# Nanobody substitutions against a MORN repeat protein

The target is a MORN repeat protein from the Terrabacteria group.

Target sequence: MIRVDEDDLDSEPYGPVLHREKPFTGETEDRLPDGTLVSRTTYVNGLPDGPEKEWYNDGSLRSEGQFQRGVPVGVQRTWNPDGNLVREIEFSDGGRVLHRRGFDTAGNVLWEDAG

Starting nanobody, numbered sequentially along the chain: QVQLVESGGGLVQAGGSLRLSCAVSGRRAARLAVGWFRQAPGKEREFVAGINSSGRTTYVADSAKGRFTISRDNAKNSVYLQMDSLKPEDTALYYCAASKYQLGEYYYYDSLYDYWGQGTQVTVSS

A model of the two together, with the target as the first chain:
């Protein structure tokens, strides 16, 4: 599995992500100047495919989810900097929103909706 | 890392025009859907307009249809809200926001936007 810095990739708005003029397969990392990892995204043939994670600057998890052939699938989760889950979105295999909900700091559902 | 910076707000007389800009930073800027929201004092934040990542599909709230136009220039990583025929009820703090996902019919749900700007004030005097 090839891992590259996101700054080393070429992309167009809707085209596949390229590395050295070829569709990229592997992982990308986006880092602050001090080396702090802020995102990691998995690609297959230039499209997001597999896990994606984002972190706050202090290293705590900000979000995680999955892609398949460029679209989100499964459950995407988001946390606040204190580590509390604040949002879940469930996607169909085709990337459509099936269900979503948000939470307060005590873990109670503040809102939810079937997509 | 994605950051959004709004500009172009100000004081304008009713019937006037303003153009808001949202500068989107980061390598993902051209892949983000972008929306404009506004919040007047004492009111809930509301959707104004949105645009998909390519700029080909736009969404405009009923209160703004015919008066506001959203567009984007992905070469400049910027999204614009042209506001014409401004009314005093358009007075609000205007935010741009971005989502990692193309939102389709869900464009008006602020809870689906992952990144938010600090806002720019628009004040429309009678």
């Amino acid at each position: 599995m090839i891992r590259v810095d996101e700054d080393d990739l070429d992309s167009e708005p809707y085209g596949p992500v390229l590395h050295r003029e070829k569709p990229f397969t592997g992982e990308t990392e986006d880092r602050l100047p001090d080396g702090t990892l802020v995102s990691r995204t998995t690609y297959v043939n230039g499209l997001p495919d597999g896990p994606e994670k984002e972190w706050y600057n202090d290293g705590s998890l900000r979000s995680e989810g999955q892609f398949q052939r460029g679209v989100p699938v499964g459950v995407q989760r988001t946390w606040n900097p204190d580590g509390n889950l604040v949002r879940e979105i469930e996607f169909s295999d085709g990337g459509r929103v099936l269900h979503r909900r948000g939470f307060d700091t005590a873990g109670n559902v503040l809102w939810e909706d079937a997509g | 890392q994605v950051q959004l910076v709004e500009s172009g707000g100000g004081l304008v007389q009713a019937g006037g025009s303003l153009r808001l800009s949202c500068a989107v930073s980061g390598r993902r800027a051209a892949r983000l859907a972008v929306g404009w929201f506004r919040q007047a004092p004492g009111k809930e934040r509301e959707f104004v307009a949105g645009i998909n990542s390519s700029g080909r599909t736009t969404y405009v709230a009923d209160s703004a249809k015919g008066r506001f136009t959203i567009s984007r220039d992905n070469a400049k990583n910027s999204v614009y809200l042209q506001m014409d025929s401004l009314k005093p009820e358009d007075t609000a703090l205007y935010y741009c926001a971005a989502s990692k996902y193309q939102l389709g019919e869900y464009y008006y749900y602020d809870s689906l936007y992952d990144y938010w700007g600090q806002g720019t004030q628009v004040t429309v005097s009678s």

Nothing here is measured in a lab: the structures are predicted, and each effect is judged from a computed score.

## The far end of CDR3

The first mutant, S111D in CDR3, comes out far ahead in the prediction. The starting nanobody has no reliable placement on the target. With Asp111 it settles, forming a salt bridge to the target's Arg100, a backbone hydrogen bond to its Arg87 and a contact with its Trp111. An acid plausibly suits this basic patch, and the mutant becomes the parent.

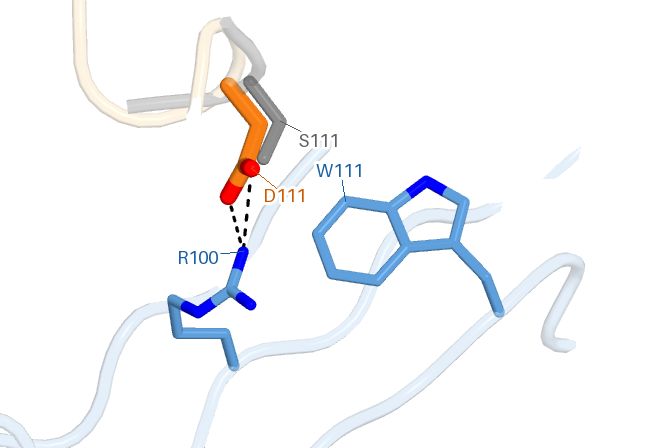
S111D near the target's Arg100 and Trp111, with the old side chain gray, the new one orange and target residues blue. The close-ups each come from a single predicted structure, whose polar contacts are dashed; the description keeps to bonds found in a majority of the models.

D114G, a little further along the loop, is predicted to strengthen binding. It gives up Asp114's salt bridge to the target's Arg87 but keeps the backbone hydrogen bond to its Arg62. Meanwhile, the binder's Arg27 trades the target's Glu52 for Asp7, and the binder's Arg28 picks up Glu54. Glycine's flexibility may allow a better overall fit, and it is carried forward.

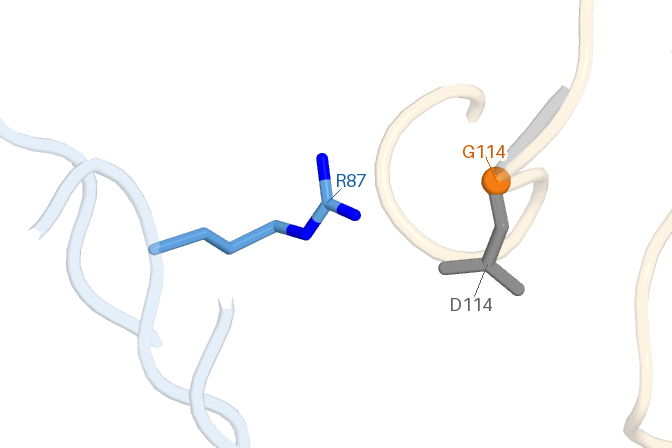
D114G beside the target's Arg87.

## Contacts across the CDR loops

Combining S53G in CDR2 with Y109R in CDR3 is strongly disfavored by the calculation. Ser53 only grazes the target, whereas Gly53 makes a backbone hydrogen bond to its Tyr14. Tyr109 rests on the target's Arg100, so arginine here brings positive charges together, even though it also pairs with the target's Asp113. Repulsion is a reasonable suspect, but the substitutions are not separated.

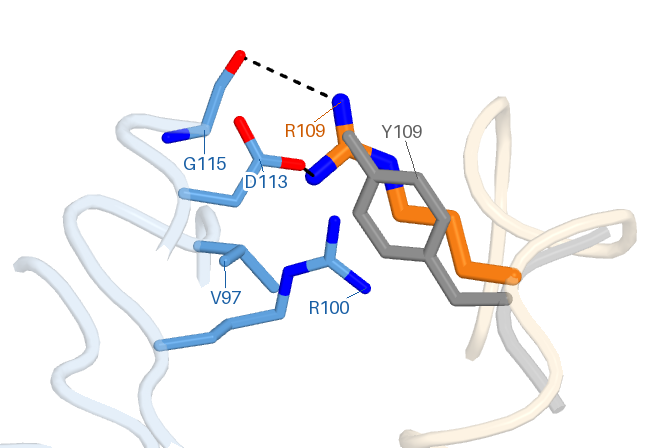
Y109R among the target's Val97, Arg100, Asp113 and Gly115.

With N52L in CDR2 and K100H in CDR3, predicted binding is much weaker. Asn52 has no lasting target contact, but Lys100 forms salt bridges with the target's Glu52 and Glu54 and hydrogen-bonds to its Ser63. Histidine is shorter and mostly neutral, which could explain why the mutant finds no dependable pose, although Leu52 may contribute.

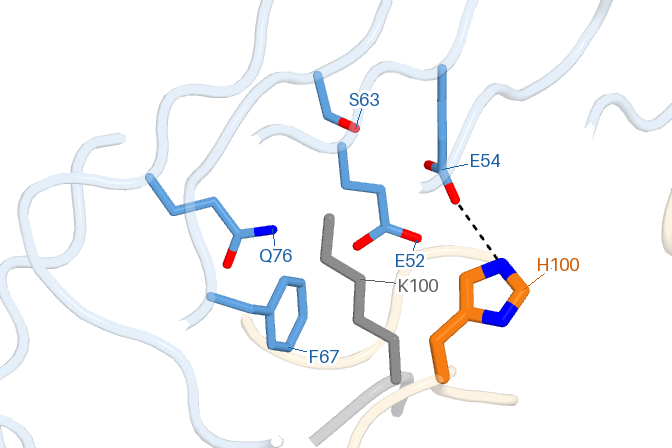
K100H with the target's Glu52, Glu54, Ser63, Phe67 and Gln76.

A mutant carrying R28F in CDR1 plus Y106F and Y109L in CDR3 falls far behind in the prediction, and its pose shifts. Phe28 lies against the target's Glu6, Leu9, Ser11 and Val17 but cannot replace arginine's salt bridge to Glu54. Phe106 loses tyrosine's hydrogen bond to the target's Val97 backbone, while Leu109 still touches the target's Arg100. Trading polar contacts for nonpolar ones may be the cost, though no single substitution can be blamed.

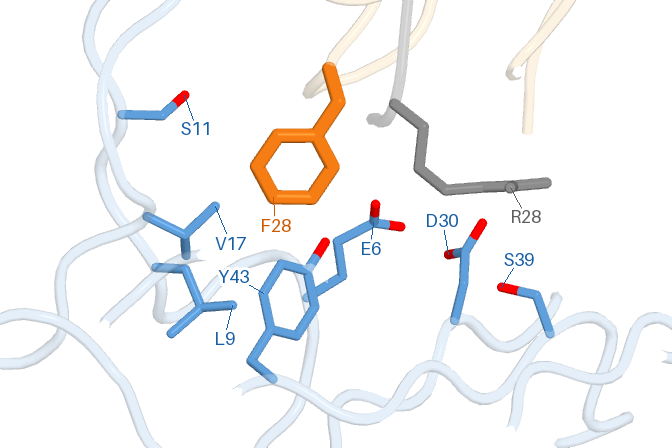
R28F near the target's Glu6, Leu9, Ser11 and Val17.

## The body of CDR3

Y101R together with Y115P is far inferior by the score, with no convincing placement. In the parent, Tyr101 nestles among the target's Phe67, Pro72, Gln76 and Phe91 and hydrogen-bonds to Gln76. Tyr115 hydrogen-bonds to the target's Glu54 and leans on its Arg62. Either substitution could be disruptive: arginine brings charge to a largely nonpolar pocket, and proline removes an aromatic ring while constraining the backbone.

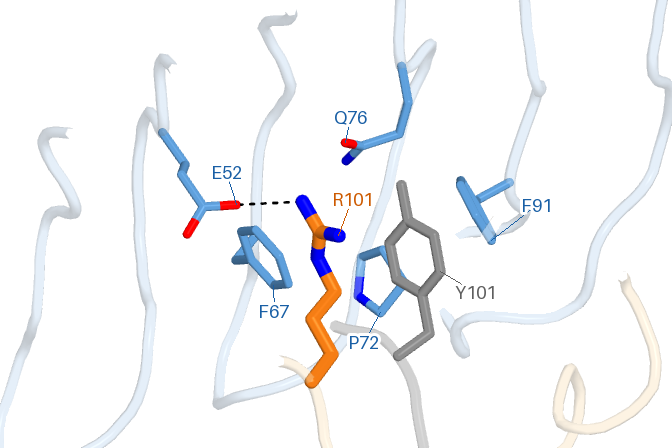
Y101R with the target's Phe67, Pro72, Gln76 and Phe91.

Y106S leaves the score about where it was. Serine still touches the target's Val97, but loses tyrosine's hydrogen bond to that residue's backbone and its contact with the target's Arg96. The large ring therefore looks dispensable, perhaps because other contacts compensate, such as the binder's Leu112 reaching Val97. The parent keeps tyrosine.

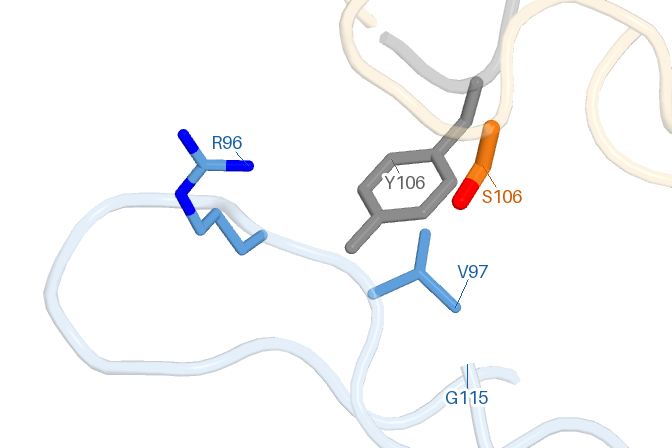
Y106S beside the target's Arg96, Val97 and Gly115.

D111Y also comes out roughly level in the prediction, but in a different pose. Asp111 pairs with the target's Arg100 and touches its Arg87 and Trp111, whereas Tyr111 lies against its Gln76 and Ile89. This looks like an alternative way of docking, so it says little about whether the parent's pose can spare the acid. Asp111 stays.

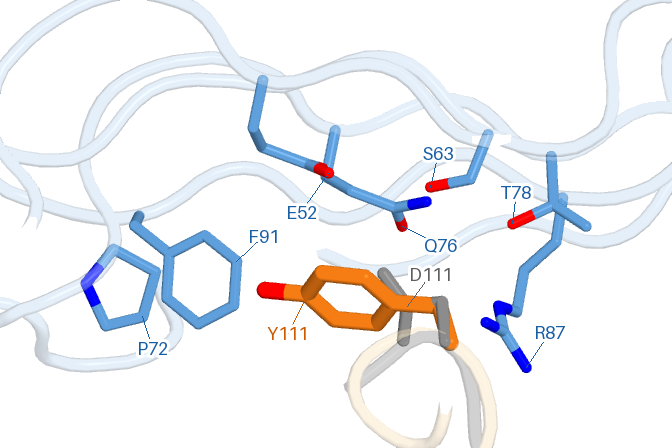
D111Y with the old binder laid onto the new pose, showing target residues including Gln76, Arg87 and Phe91.

Y109N alone is predicted to weaken binding sharply. Tyr109's ring lies on the target's Arg100, and with asparagine the nanobody no longer docks consistently. Arginine offers a flat charged group and a nonpolar stalk to pack against, and a small polar amide probably covers too little of that surface.

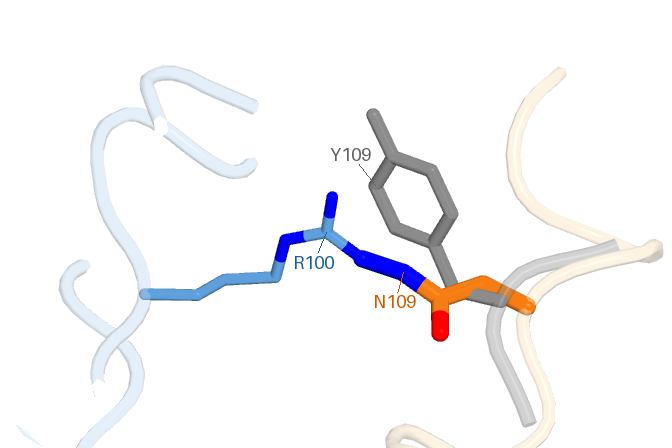
Y109N next to the target's Arg100.

The calculation heavily disfavors Y101Q with Q102S, which yields no trustworthy pose. Gln102 has no regular target contact to lose, so suspicion falls on the removal of Tyr101's ring from between the target's Phe67, Pro72 and Phe91. Glutamine can hydrogen-bond but offers little hydrophobic surface. An indirect effect of Ser102 on the loop remains possible.

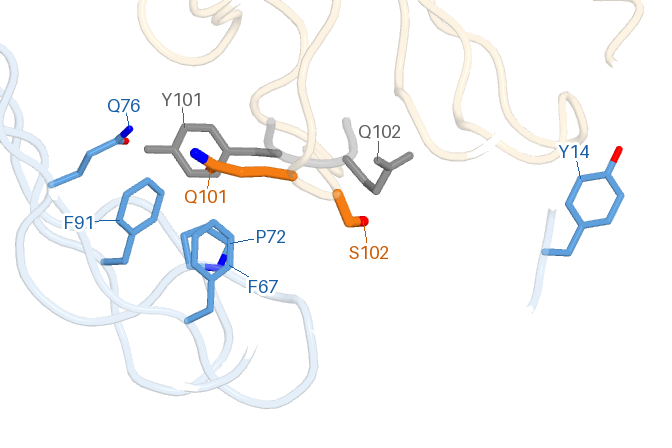
Y101Q and Q102S with the target's Tyr14, Phe67, Pro72, Gln76 and Phe91.

## Around the target's Tyr14 and Arg62

Predicted binding is weaker for S53V with Y115E. Val53 makes fuller contact with the target's Tyr14, and Glu115 forms a salt bridge to its Arg62. However, Tyr115's hydrogen bond to the target's Glu54 disappears, as does the binder's Arg28 salt bridge to that residue. Placing one acid near another may offset the new pairing, although valine's share is unknown.

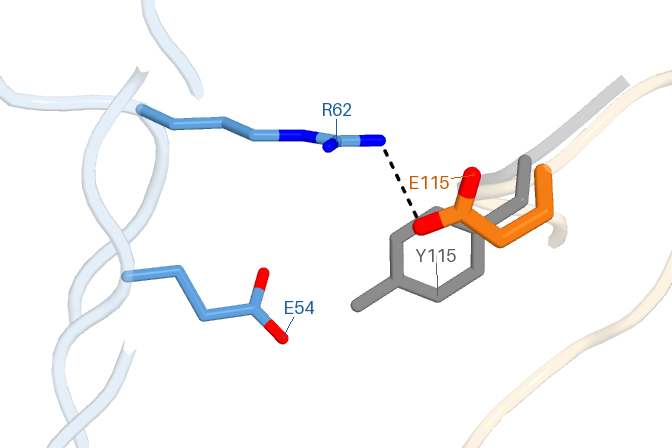
Y115E with the target's Glu54 and Arg62.

R31N in CDR1, S53N in CDR2 and Y106T in CDR3 together come out behind in the prediction, with a shifted pose. Arg31's salt bridge to the target's Glu6 and its contacts with Ser11 and Val17 give way to a hydrogen bond from Asn31 to the target's Tyr14 backbone. Asn53 also touches Tyr14, and Thr106 retains only the target's Val97. Since serine is tolerated at 106, the lost charge at 31 is a plausible but unproven cause.

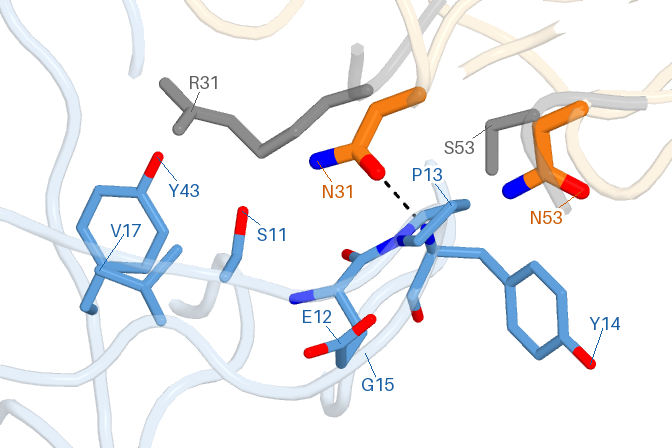
R31N and S53N along the target's Ser11 to Gly15, with its Val17 and Tyr43.

## The Phe67 pocket and the Arg96 loop on the target

The CDR3 combination Y101F, Y106D and Y109I is superior by the score. Phe101 fills the same pocket as tyrosine without the hydrogen bond to the target's Gln76. Asp106 preserves the hydrogen bond to the target's Val97 backbone and adds a salt bridge to its Arg96. Ile109 touches the target's Val97 as well as its Arg100, and the binder's Asp111 gains a salt bridge to Arg87. Each change makes chemical sense, but the credit is shared, and all three enter the parent.

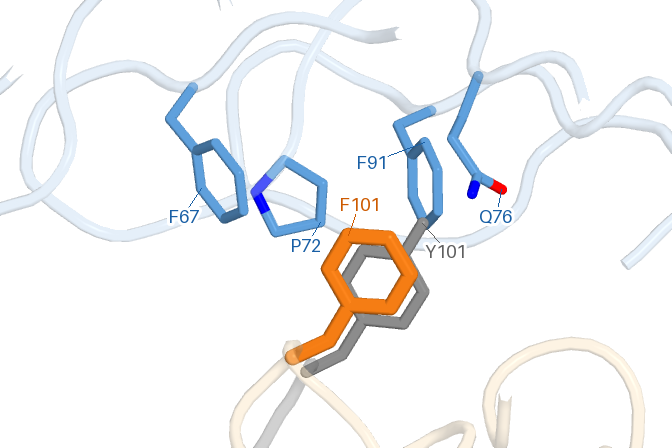
Y101F among the target's Phe67, Pro72, Gln76 and Phe91.

With F101N, predicted binding becomes much weaker. Of the target residues surrounding phenylalanine, asparagine reaches only Pro72, leaving Phe67, Gln76 and Phe91 behind. The binder's Lys100 also loses its hydrogen bond to the target's Ser63. This single substitution supports what the arginine and glutamine mutants suggest: the pocket appears to need a large hydrophobic ring.

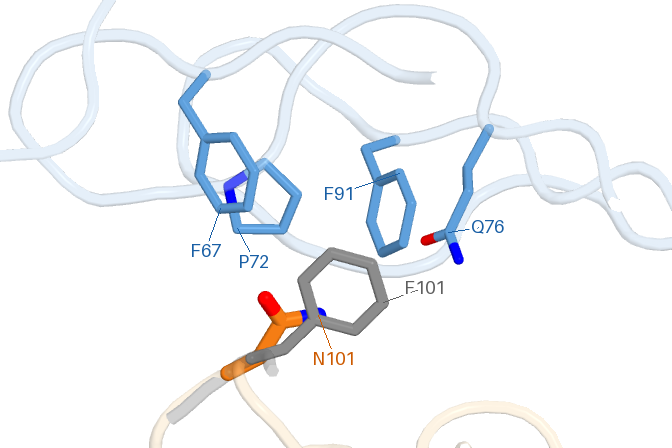
F101N with the target's Phe67, Pro72, Gln76 and Phe91.

## The rim near the target's Pro13

A30T in CDR1 with R56M in CDR2 is favored by the calculation. Thr30, like alanine, only brushes the target's Pro13, and Met56 loses arginine's faint contact with the target's Tyr14. Elsewhere, the binder's Gln1 gains contact with the target's Val38, and the binder's Tyr115 with Glu54. Contacts at the substituted positions do not explain the gain. Both substitutions are kept.

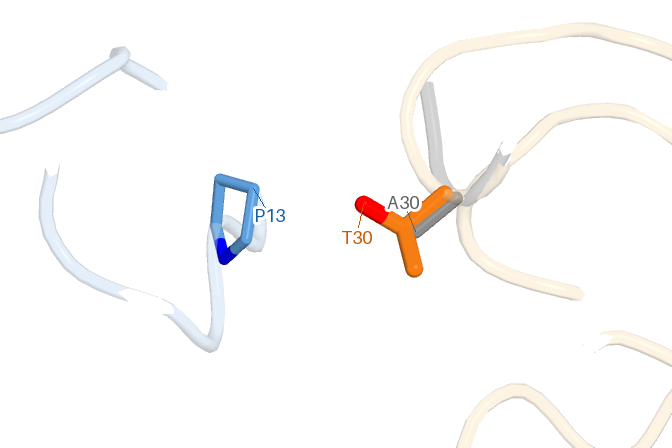
A30T near the target's Pro13.

## The target's Glu52 and Glu54

K100V plus Y115F, both in CDR3, is far inferior by the score and has no settled pose. Valine cannot reproduce Lys100's salt bridges to the target's Glu52 and Glu54 or its hydrogen bonds to Ser63 and Gln76. Phenylalanine lacks the hydroxyl that Tyr115 offers to Glu54. Stripping partners from this acidic patch is the likely problem, though the two effects cannot be separated.

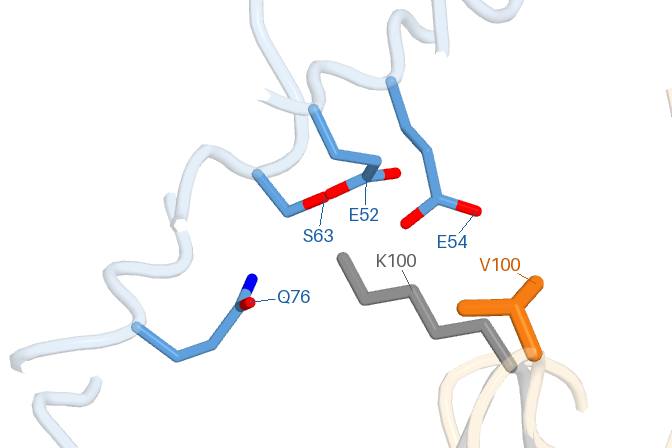
K100V laid onto the earlier design's pose, with the target's Glu52, Glu54, Ser63 and Gln76.

K100R is predicted to weaken binding greatly. Arginine keeps the salt bridges to the target's Glu52 and Glu54 and the hydrogen bond to Gln76, but loses the one to Ser63. The binder's Gln1 also comes away from the target's Val38, Trp55 and Asn57. Charge alone is apparently insufficient, and lysine's compact tip may fit where arginine's broad one does not. Lys100 stays.

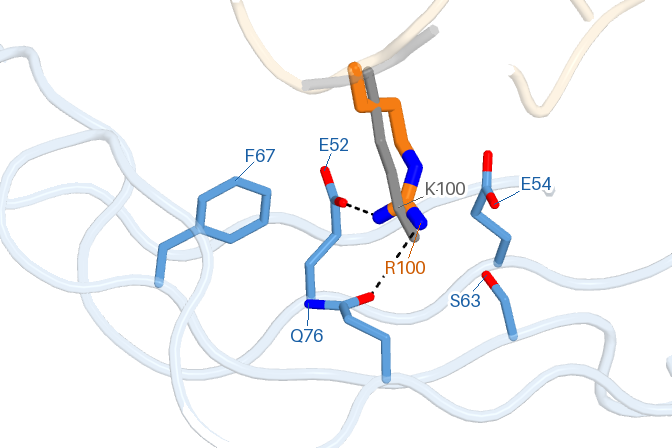
K100R among the target's Glu52, Glu54, Ser63, Phe67 and Gln76.

## What the target wants from a binder

The best design carries A30T, R56M, Y101F, Y106D, Y109I, S111D and D114G. It has a confidently predicted interface and is far superior to the start by the score.

Its sequence: QVQLVESGGGLVQAGGSLRLSCAVSGRRATRLAVGWFRQAPGKEREFVAGINSSGMTTYVADSAKGRFTISRDNAKNSVYLQMDSLKPEDTALYYCAASKFQLGEDYYIDDLYGYWGQGTQVTVSS

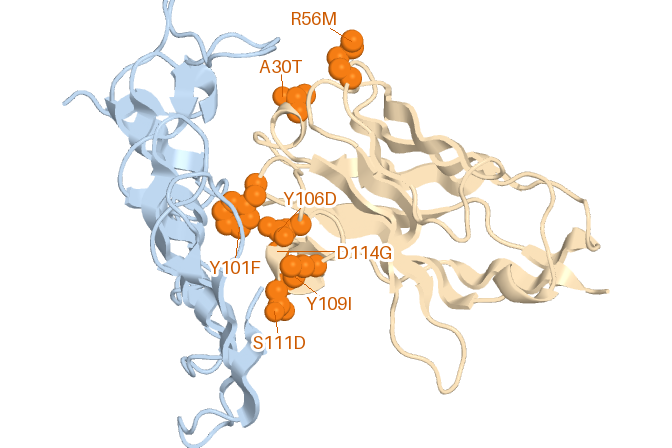
The whole final complex, with the target pale blue, the binder pale orange and side chains that differ from the start as orange spheres.

The predictions favor a CDR3 anchored by lysine at 100, facing the target's Glu52 and Glu54, and an aromatic ring at 101, among its Phe67, Pro72 and Phe91. Tyr115 supports these by contacting the target's Glu54 and Arg62, and glycine is preferred over aspartate at 114.

On the target's basic side, the favored design pairs Asp111 with Arg87 and Arg100, and Glu105 and Asp106 with Arg96, although position 106 also tolerates serine. Position 109 appears to want nonpolar bulk against the target's Arg100: tyrosine and isoleucine both serve, while leucine appears only in a disfavored combination.

In CDR1, Arg27, Arg28 and Arg31 complement the target's acidic Asp5, Glu6, Asp7 and Asp30, though none is tested alone. The predictions argue against replacing Lys100, even with arginine, against polar or charged side chains in place of the ring at 101, and against asparagine, and probably positive charge, at 109.